# Mutational notes on a minibinder for the OsmC cysteine site

The most distinctive residue at this site is a cysteine, one of two there. The target is the stress-induced protein OsmC from Bacillota, whose family uses reactive cysteines to break down peroxides. Nothing below is measured: structures are modelled, and each effect comes from comparing how a structure prediction model rates the interfaces of two designs.

Target, OsmC: MIISESEKENYYTKIFSSNAVIFSDVTKEKGGNGESFGPHDLLCASLASCLNITIRMILEHKNIKYDNVIVKVDLDKSDDTKVKFLYNVDILGDISYEIKHRVIDIAKKCPVRRTLSKEIEFEIKENL

Starting minibinder: NEMSPEELERFREARRKLKSGEADEEALDEMLDLRLDFFSESEEYEDAGELFVDELWRRKGLQ

Computed backbone of the complex, before any changes:
């Protein structure tokens, strides 16, 4: 379970679980400090993290050596009726283009991408 | 690239083990090898990709 709790300053926000803490904020133009991830940055971070981990799991399972995995994610909200996640993957190492392409294709099955691809519902619960 | 009858049988057996929760290391290796060698747009192929990735995550204790 993730909990967010207000901090004293502006929109600075503590976000935590049983084993991790991160912070969120808004830009200075919107009344924040502009020093932490914004809420939509956290959506992108979730997908970027999931894709990166999945790619490394696949490479390591096959014993394929790699130097780095870089995933970039952005949101396109220009259309009021939909949101588009734009992403790019770089697998760095002595690996053929064909293998990189195949690994990236398999990584499309990462849990967060599949969750984001479902119909999304919101339910207010009195107790969690 | 299309799977031979023998490759398709291996694919389906690996998929069955993943779906039933009976997959061992050999079933994971087999599925990955087939996914690296072949593309398909079939529902069976796409479903197998999901089962494979879910098993990798399960083994790492991740969600």
């Amino acid at each position: 379970m993730i909990i967010s709790e207000s901090e004293k300053e502006n929109y600075y926000t503590k976000i935590f679980s049983s084993n991790a803490v991160i912070f969120s904020d808004v830009t200075k133009e919107k009344g924040g400090n502009g020093e932490s991830f914004g809420p939509h940055d956290l959506l992108c971070a979730s997908l970027a993290s999931c894709l990166n981990i999945t790619i490394r799991m696949i490479l390591e399972h096959k014993n394929i050596k790699y130097d780095n995995v870089i995933v970039k994610v952005d949101l396109d909200k220009s259309d009021d009726t939909k949101v588009k996640f734009l992403y790019n993957v770089d697998i760095l190492g002595d690996i053929s283009y064909e293998i990189k392409h195949r690994v990236i294709d398999i990584a499309k099955k990462c849990p967060v991408r599949r969750t984001l691809s479902k119909e999304i519902e919101f339910e207010i619960k009195e107790n969690l | 690239n299309e799977m031979s009858p023998e490759e398709l049988e291996r694919f389906r057996e690996a998929r069955r083990k993943l779906k039933s929760g009976e997959a061992d290391e050999e079933a994971l290796d087999e599925m990955l090898d087939l996914r690296l060698d072949f593309f398909s747009e079939s529902e069976e192929y796409e479903d197998a990709g999901e089962l494979f990735v879910d098993e990798l995550w399960r083994r790492k204790g991740l969600q």

The cysteine is C50, on a target helix that also presents I53, T54, M57, I58, H61 and K62. Around it lie the second cysteine, C110, with P111, and a charged stretch that includes R102, D105, K109 and R114. In the starting model, the binder meets this surface with helix 2, helix 3 and the loop between them. Binder W57, on helix 3, touches C50, I53, M57 and P111 and hydrogen-bonds to T54. Each step below is compared with the incumbent, the best design so far.

## Step 1: F38D/W57V

F38D, in the loop, and W57V, on helix 3, together bring a large predicted loss, and the incumbent stays. The model finds no reliable placement for this variant, so its new contacts cannot be read. At stake are the backbone hydrogen bond from F38 to the target's R102 and all the W57 contacts around C50. Valine is smaller than tryptophan and cannot hydrogen-bond to T54 through its side chain, which may contribute.

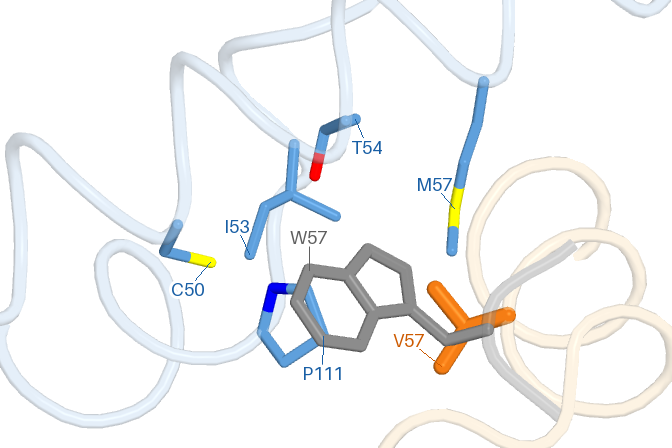
Close-up of W57V, with the old side chain in gray, the new one in orange and target residues C50, I53, T54, M57 and P111 in blue. Throughout, dashed lines are the polar contacts of just the one model drawn; some don't hold up in repeat predictions, and the text doesn't count them.

## Step 2: E46L/G49M/E50Y/L56I

With E46L, G49M, E50Y and L56I, all on helix 3, the modelled interface deteriorates severely; the incumbent is kept. In it, E46 forms a salt bridge with the target's K109, E50 forms one with R114, G49 only grazes K109, and L56 rests against M57, I58 and H61. No trustworthy pose replaces these contacts. A plausible factor is that leucine and tyrosine remove two negative charges facing basic target residues, but the four mutations cannot be separated.

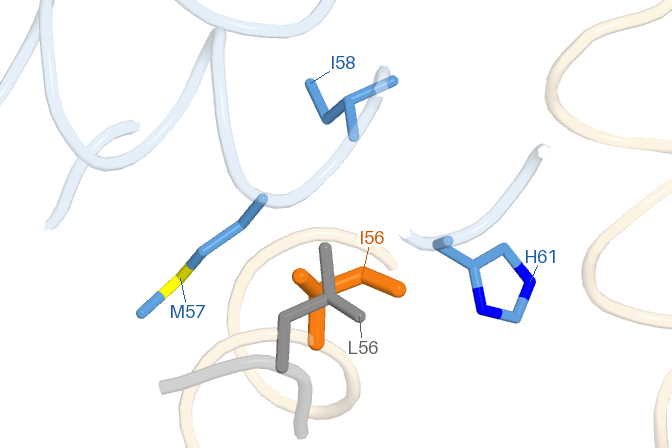
Close-up of L56I near target residues M57, I58 and H61.

## Step 3: L36R/D37Y/G49P

L36R and D37Y, at the end of helix 2, combine with G49P on helix 3, and the variant is predicted to bind far more weakly. The incumbent is unchanged. There, L36 lies against the target's K62 and gives a backbone hydrogen bond to R102, D37 is at the edge of R102, and G49 is near K109. The variant has no dependable pose. Arginine at 36 would bring a positive charge towards K62, a likely source of repulsion.

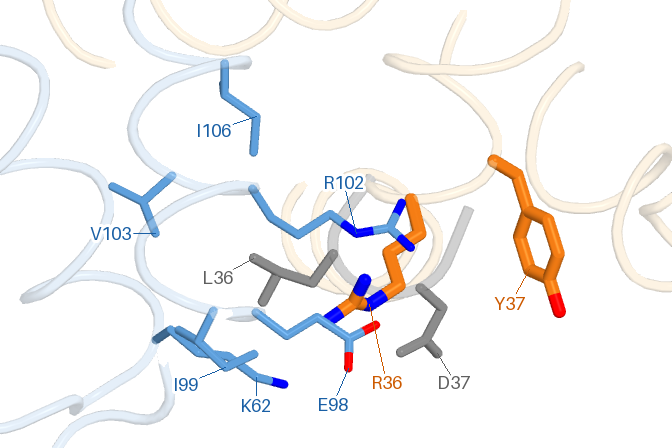
Close-up of L36R and D37Y, the variant laid onto the earlier design's pose, with target residues K62, E98, I99, R102, V103 and I106.

## Step 4: G49F/W57S

G49F and W57S, both on helix 3, give another large predicted loss, so neither is carried forward. The first puts a bulky ring where glycine lightly meets the target's K109; the second strips away the aromatic side chain beside C50, I53, M57 and P111. The model does not settle on a binding mode. Serine is probably too small to replace the tryptophan's contacts, though G49F may be just as harmful.

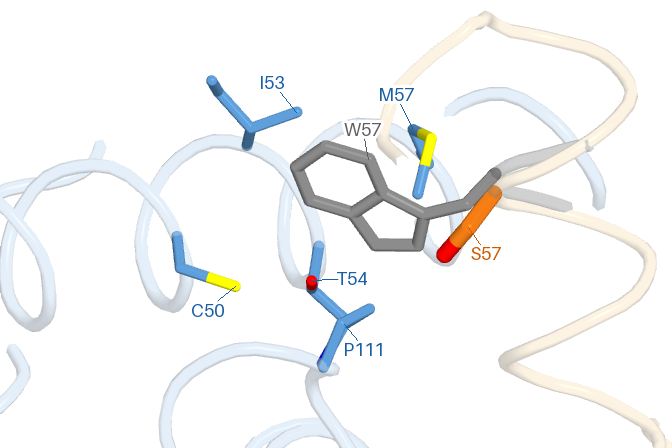
Close-up of W57S with target residues C50, I53, T54, M57 and P111.

## Step 5: E46K/E50R/K60E/L62Y

E46K, E50R and K60E on helix 3, with L62Y in the tail, produce a predicted loss, and the incumbent remains. This time the pose can be read. K46 loses the salt bridge to the target's K109 and only skims it, while R50 trades its salt bridge with R114 for a contact between like charges. E60 still touches M57, Y62 loses its hold there, and V53 gains contact with I106. Repulsion between positive side chains at 46 and 50 and the basic target surface is the likeliest reason.

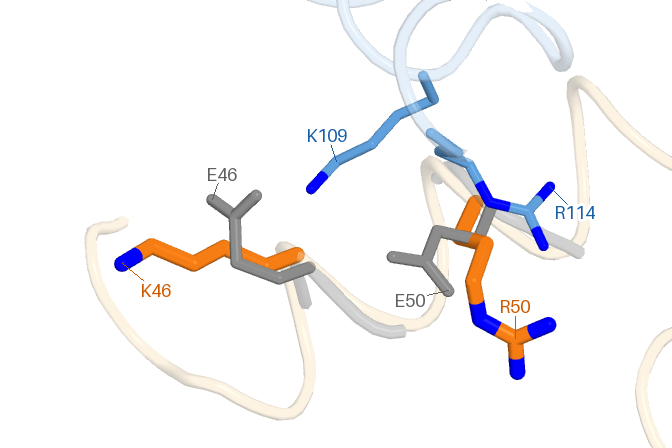
Close-up of E50R and E46K facing target residues K109 and R114.

## Step 6: D29A/F38Y/F39E

D29A on helix 2, with F38Y and F39E in the following loop, leaves the prediction essentially level, and the incumbent is retained. A29 gives up a hydrogen bond to the target's H61. Y38 keeps the backbone hydrogen bond to R102, as expected of a bond that does not use the side chain. E39 forms a salt bridge with R102 but also sits near the like-charged D105. Elsewhere, F52 gains contact with H61 and L32 loses I58. Gains and losses may simply offset one another.

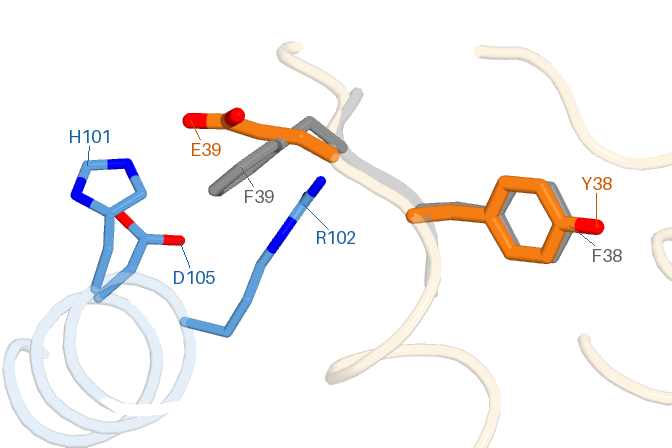
Close-up of F39E and F38Y with target residues H101, R102 and D105.

## Step 7: R35E/F38M/E50D/Q63S

R35E on helix 2, F38M in the loop, E50D on helix 3 and Q63S at the tail add up to a large predicted loss. The incumbent holds. Its R35 pairs with the target's D105 and lies on I106, E50 pairs with R114 and also touches K109, and Q63 is at the margin of P111. The variant yields no usable pose. Glutamate at 35 would set a negative charge near D105, a probable liability; E50D keeps its charge but is shorter, and its share is unknown.

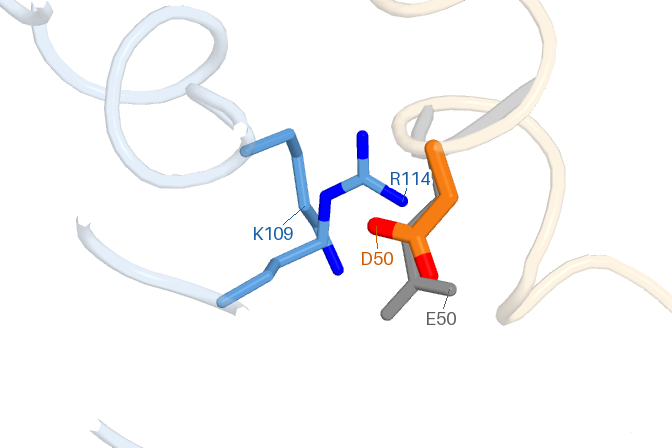
Close-up of E50D with target residues K109 and R114.

## Step 8: N1E/D33H/D37G/F38L

N1E at the start of the chain, D33H and D37G on helix 2, and F38L in the loop are together predicted to weaken binding greatly; none is kept. N1 has no contact with the target to lose. D33, however, forms a salt bridge with the target's K62, and F38 holds R102 through its backbone. Again the model offers no firm placement. Losing the negative charge of D33 opposite K62 is a reasonable suspect, with the other mutations unresolved.

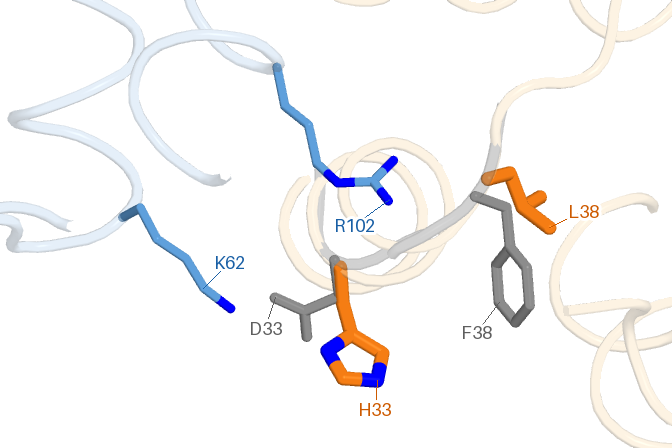
Close-up of F38L and D33H with target residues K62 and R102.

## Step 9: Y45F/E46Q

Y45F and E46Q, neighbours on helix 3, give a predicted gain and become the new incumbent. Residue 45 has no steady contact with the target before or after. At 46, glutamine exchanges the salt bridge to the target's K109 for a hydrogen bond and direct contact with the same lysine. L62 meanwhile loses its contact with M57. Glutamine's longer-than-needed charge partner is gone, yet its polar end still suits K109; why this should beat a salt bridge, the contacts do not show.

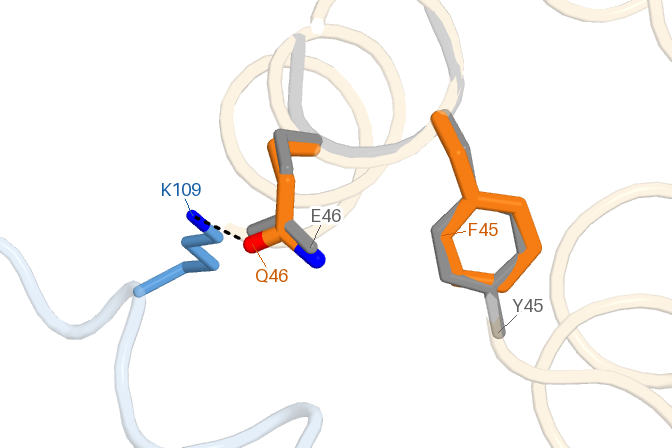
Close-up of E46Q and Y45F with target residue K109.

## Step 10: R35M/G49Q/W57Y

R35M on helix 2, joined by G49Q and W57Y on helix 3, improves the modelled interface, and all three are carried forward. M35 drops the salt bridge to the target's D105 but stays on I106. Q49 now hydrogen-bonds to D105 and lies along K109. Y57 keeps I53, M57, P111 and the hydrogen bond to T54, and adds one to the backbone of C50. F52 loses I106. Tyrosine's mix of aromatic ring and polar hydroxyl plausibly suits this part of the site, but the gain belongs to the trio.

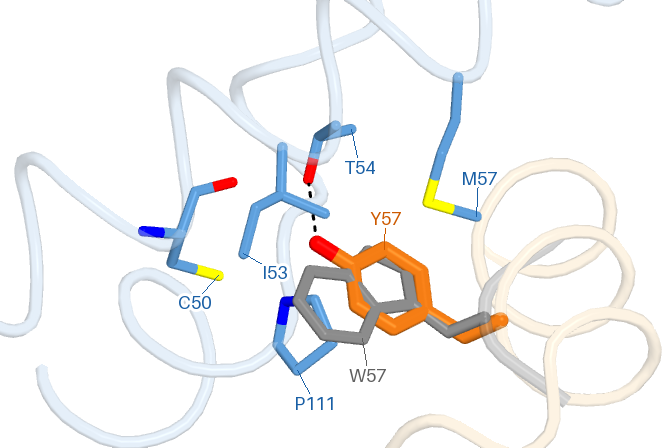
Close-up of W57Y with target residues C50, I53, T54, M57 and P111.

## Step 11: E25R/L36Y/Y57F

E25R and L36Y on helix 2, with Y57F on helix 3, cause a large predicted loss, and the incumbent stands. The first two actually add contacts: R25 hydrogen-bonds to the backbone of the target's H61, and Y36 reaches K62, R102 and V103 and makes a backbone hydrogen bond to R102. F57 keeps I53, T54, M57 and P111 but loses both hydrogen bonds, to T54 and to the C50 backbone. Phenylalanine has no hydroxyl to make them, which is the clearest visible cost, though not an isolated one.

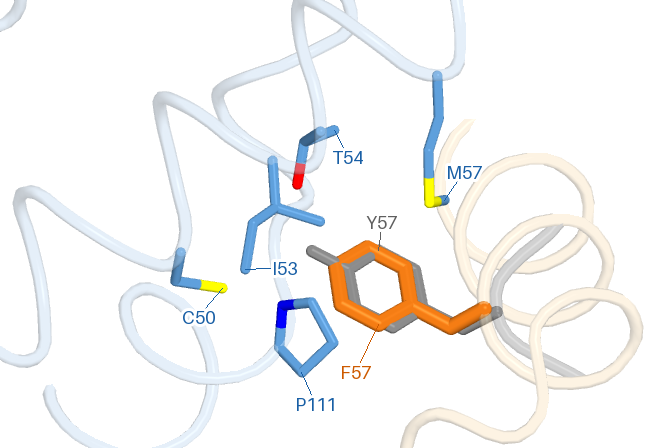
Close-up of Y57F with target residues C50, I53, T54, M57 and P111.

## Step 12: D29Q/L62A

D29Q on helix 2 and L62A in the tail make no clear difference to the prediction, so the incumbent is left as it is. Q29 keeps a hydrogen bond to the side chain of the target's H61 and adds one to its backbone. A62 loses the slight contact that leucine has with I53 and M57, and L32 lets go of I58. Glutamine is uncharged but still polar, which probably explains why H61 remains within its reach.

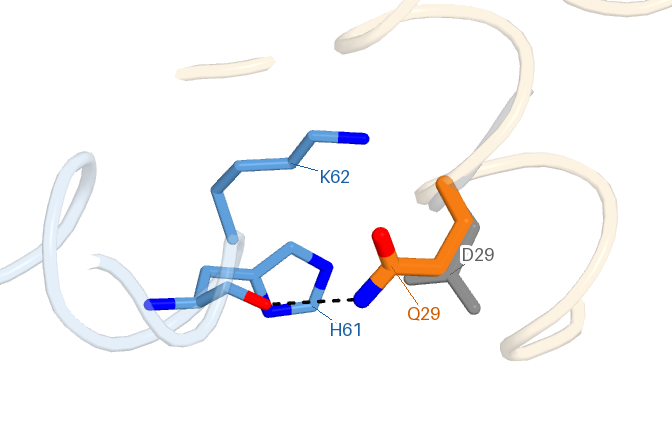
Close-up of D29Q with target residues H61 and K62.

## Step 13: L28E/L36R/Y57S/L62E

L28E and L36R on helix 2, Y57S on helix 3 and L62E in the tail are predicted to bind much more weakly as a set, and the incumbent persists. In it, L28 rests on the target's H61, L36 on K62, and Y57 serves the C50 region, while L62 brushes I53 and M57. No stable arrangement is predicted for the variant. Putting charges in place of three leucines is likely to spoil nonpolar contact, and Y57S removes an aromatic anchor besides.

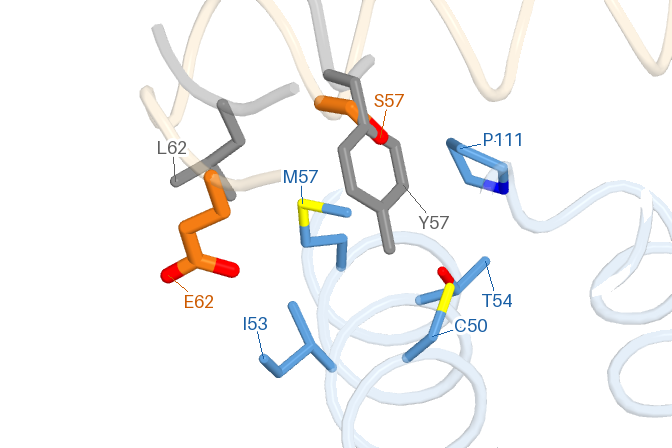
Close-up of Y57S and L62E with target residues C50, I53, T54, M57 and P111.

## Step 14: F39M/Q49R

F39M in the loop and Q49R on helix 3 result in a predicted loss; the incumbent keeps its place. M39 still touches the target's R102 but not D105. R49 gives up the hydrogen bond to D105 and the contact with K109, and lies on I106 instead. Q46 also loses its hydrogen bond to K109, while L36 and D37 gain backbone hydrogen bonds to R102. Arginine's positive charge is probably unwelcome so near K109.

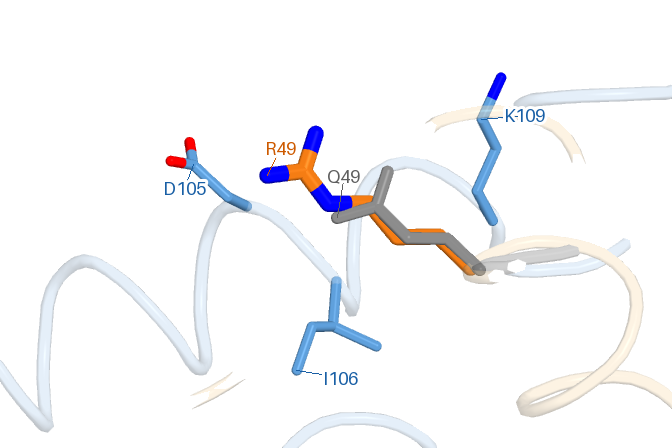
Close-up of Q49R with target residues D105, I106 and K109.

## Step 15: E6D/E30T/F39E/S42D

E6D on helix 1, E30T on helix 2, and F39E and S42D in the loop yield a predicted gain, and the four together form the new incumbent. Only residue 39 has steady contact with the target: E39 stays on R102 and gains a hydrogen bond to H101, at the price of sitting near the like-charged D105. Q49 switches its hydrogen bond from D105 to R102, and L32 loses I58. A negative charge beside R102 is a sensible match, although the same mutation gave no clear gain in its earlier combination.

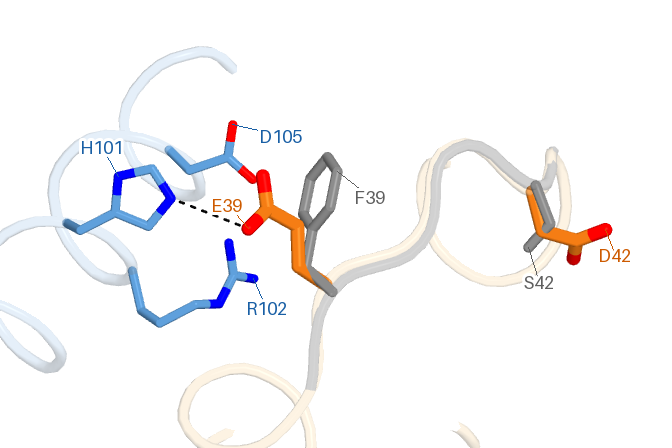
Close-up of F39E and S42D with target residues H101, R102 and D105.

## Step 16: L32D/K60L/Q63V

L32D on helix 2, K60L on helix 3 and Q63V at the tail lead to a large predicted loss, leaving the incumbent untouched. D32 still touches the target's H61 and K62 and even hydrogen-bonds to H61, but D29 loses its own bond there. L60 settles more firmly on M57, and V63 loses its faint contact with P111. These changes in contact do not account for so large a drop.

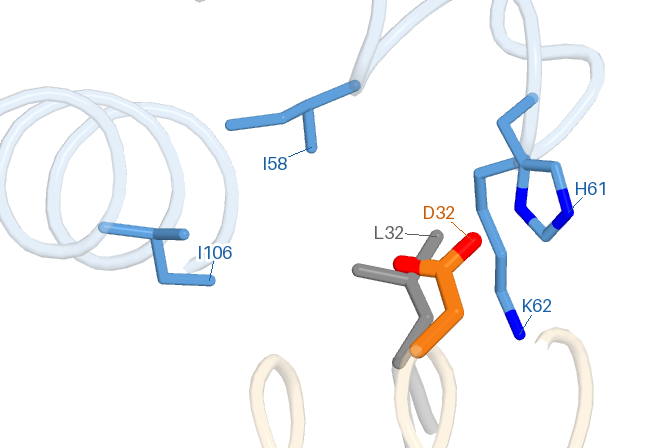
Close-up of L32D with target residues I58, H61, K62 and I106.

## Step 17: L32V/Q46A/L62M

L32V on helix 2, Q46A on helix 3 and L62M in the tail bring a predicted loss, and the incumbent is not replaced. V32 keeps H61 and K62 on the target, and M62 makes fuller contact with I53 and M57. A46, though, loses the hydrogen bond to K109 and most of the contact. M35 loses its backbone hydrogen bond to R102, Q49 turns from R102 back to D105, and L36 gains R102. Alanine has no polar side chain to offer K109, a likely part of the cost.

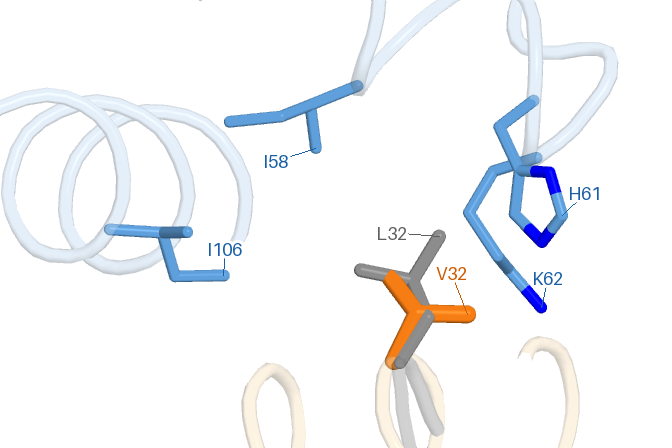
Close-up of L32V with target residues I58, H61, K62 and I106.

## Step 18: L32T/M35D/L36E/L56S

L32T, M35D and L36E on helix 2, plus L56S on helix 3, bring a large predicted loss, and the incumbent survives. All four sites are nonpolar in the incumbent: L32 lies on the target's H61 and K62, M35 on I106, L36 on K62, and L56 on M57, I58 and H61. The variant gives no credible pose. Making all four polar or charged at once probably undermines the nonpolar contact, but the set does not show which matters most.

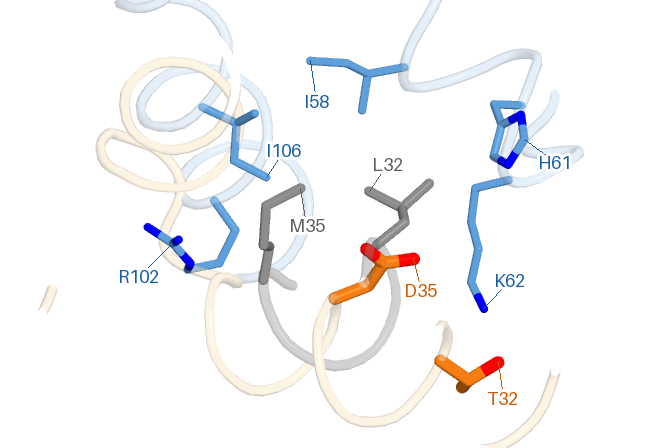
Close-up of L32T and M35D, the variant laid onto the earlier design's pose, with target residues I58, H61, K62, R102 and I106.

## The resulting design

The best design overall is the incumbent formed at step 15, carrying E6D, E30T, R35M, F39E, S42D, Y45F, E46Q, G49Q and W57Y. Its modelled interface is a large improvement on the start, and its pose is predicted with confidence.

Final minibinder: NEMSPDELERFREARRKLKSGEADEEALDTMLDLMLDFESEDEEFQDAQELFVDELYRRKGLQ

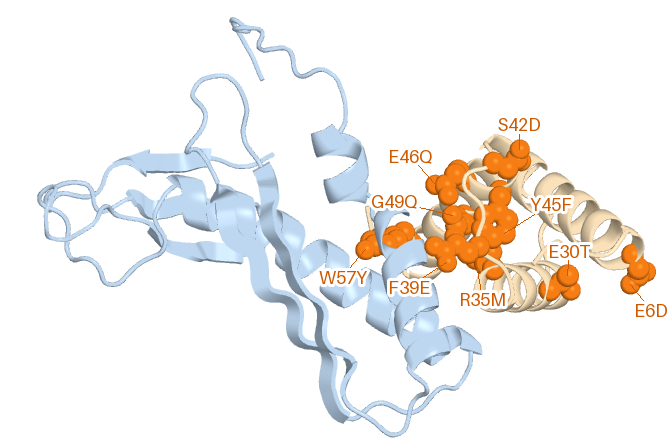
The whole final complex, with the target in pale blue, the binder in pale orange and the side chains that differ from the start as orange spheres.

## What this target wants from a binder

The predictions favor an aromatic side chain with a hydrogen-bonding group at binder position 57, facing C50, I53, T54, M57 and P111. Tryptophan serves, and tyrosine belongs to an improving set. Valine, serine and phenylalanine all appear in sets with large predicted losses, always with other mutations.

Opposite the target's K109, position 46 seems to want a polar side chain without positive charge. Glutamine is in the best design; leucine, lysine and alanine all sit in losing sets. At 50, glutamate pairs with K109 and R114, and none of the sets replacing it does well. At 49, glutamine is the only replacement found in a gain, while methionine, proline, phenylalanine and arginine accompany losses.

On helix 2, leucines at 28, 32 and 36 cover H61 and K62, and every set altering them loses. Even L36Y, which adds contacts, falls in one such set. Position 35 appears to favor methionine against I106; acidic replacements, near D105, occur only in large losses. D33 is worth keeping opposite K62, on the evidence of one mixed set. Position 29 looks more forgiving, since alanine and glutamine both appear in sets that come out level.

In the loop, glutamate at 39 can engage H101 and R102, but its benefit depends on the set and D105 lies close by. F38 holds R102 through its backbone, and only tyrosine there avoids a large loss. On helix 3, L56 is best left nonpolar and unchanged, as both sets altering it fare badly.

The main things to avoid are positive charge facing K62, K109 or R114, negative charge at position 35 near D105, and small side chains beside C50. Since nearly all mutations were tried in groups, these are leanings of the model, to be tested singly and in the laboratory.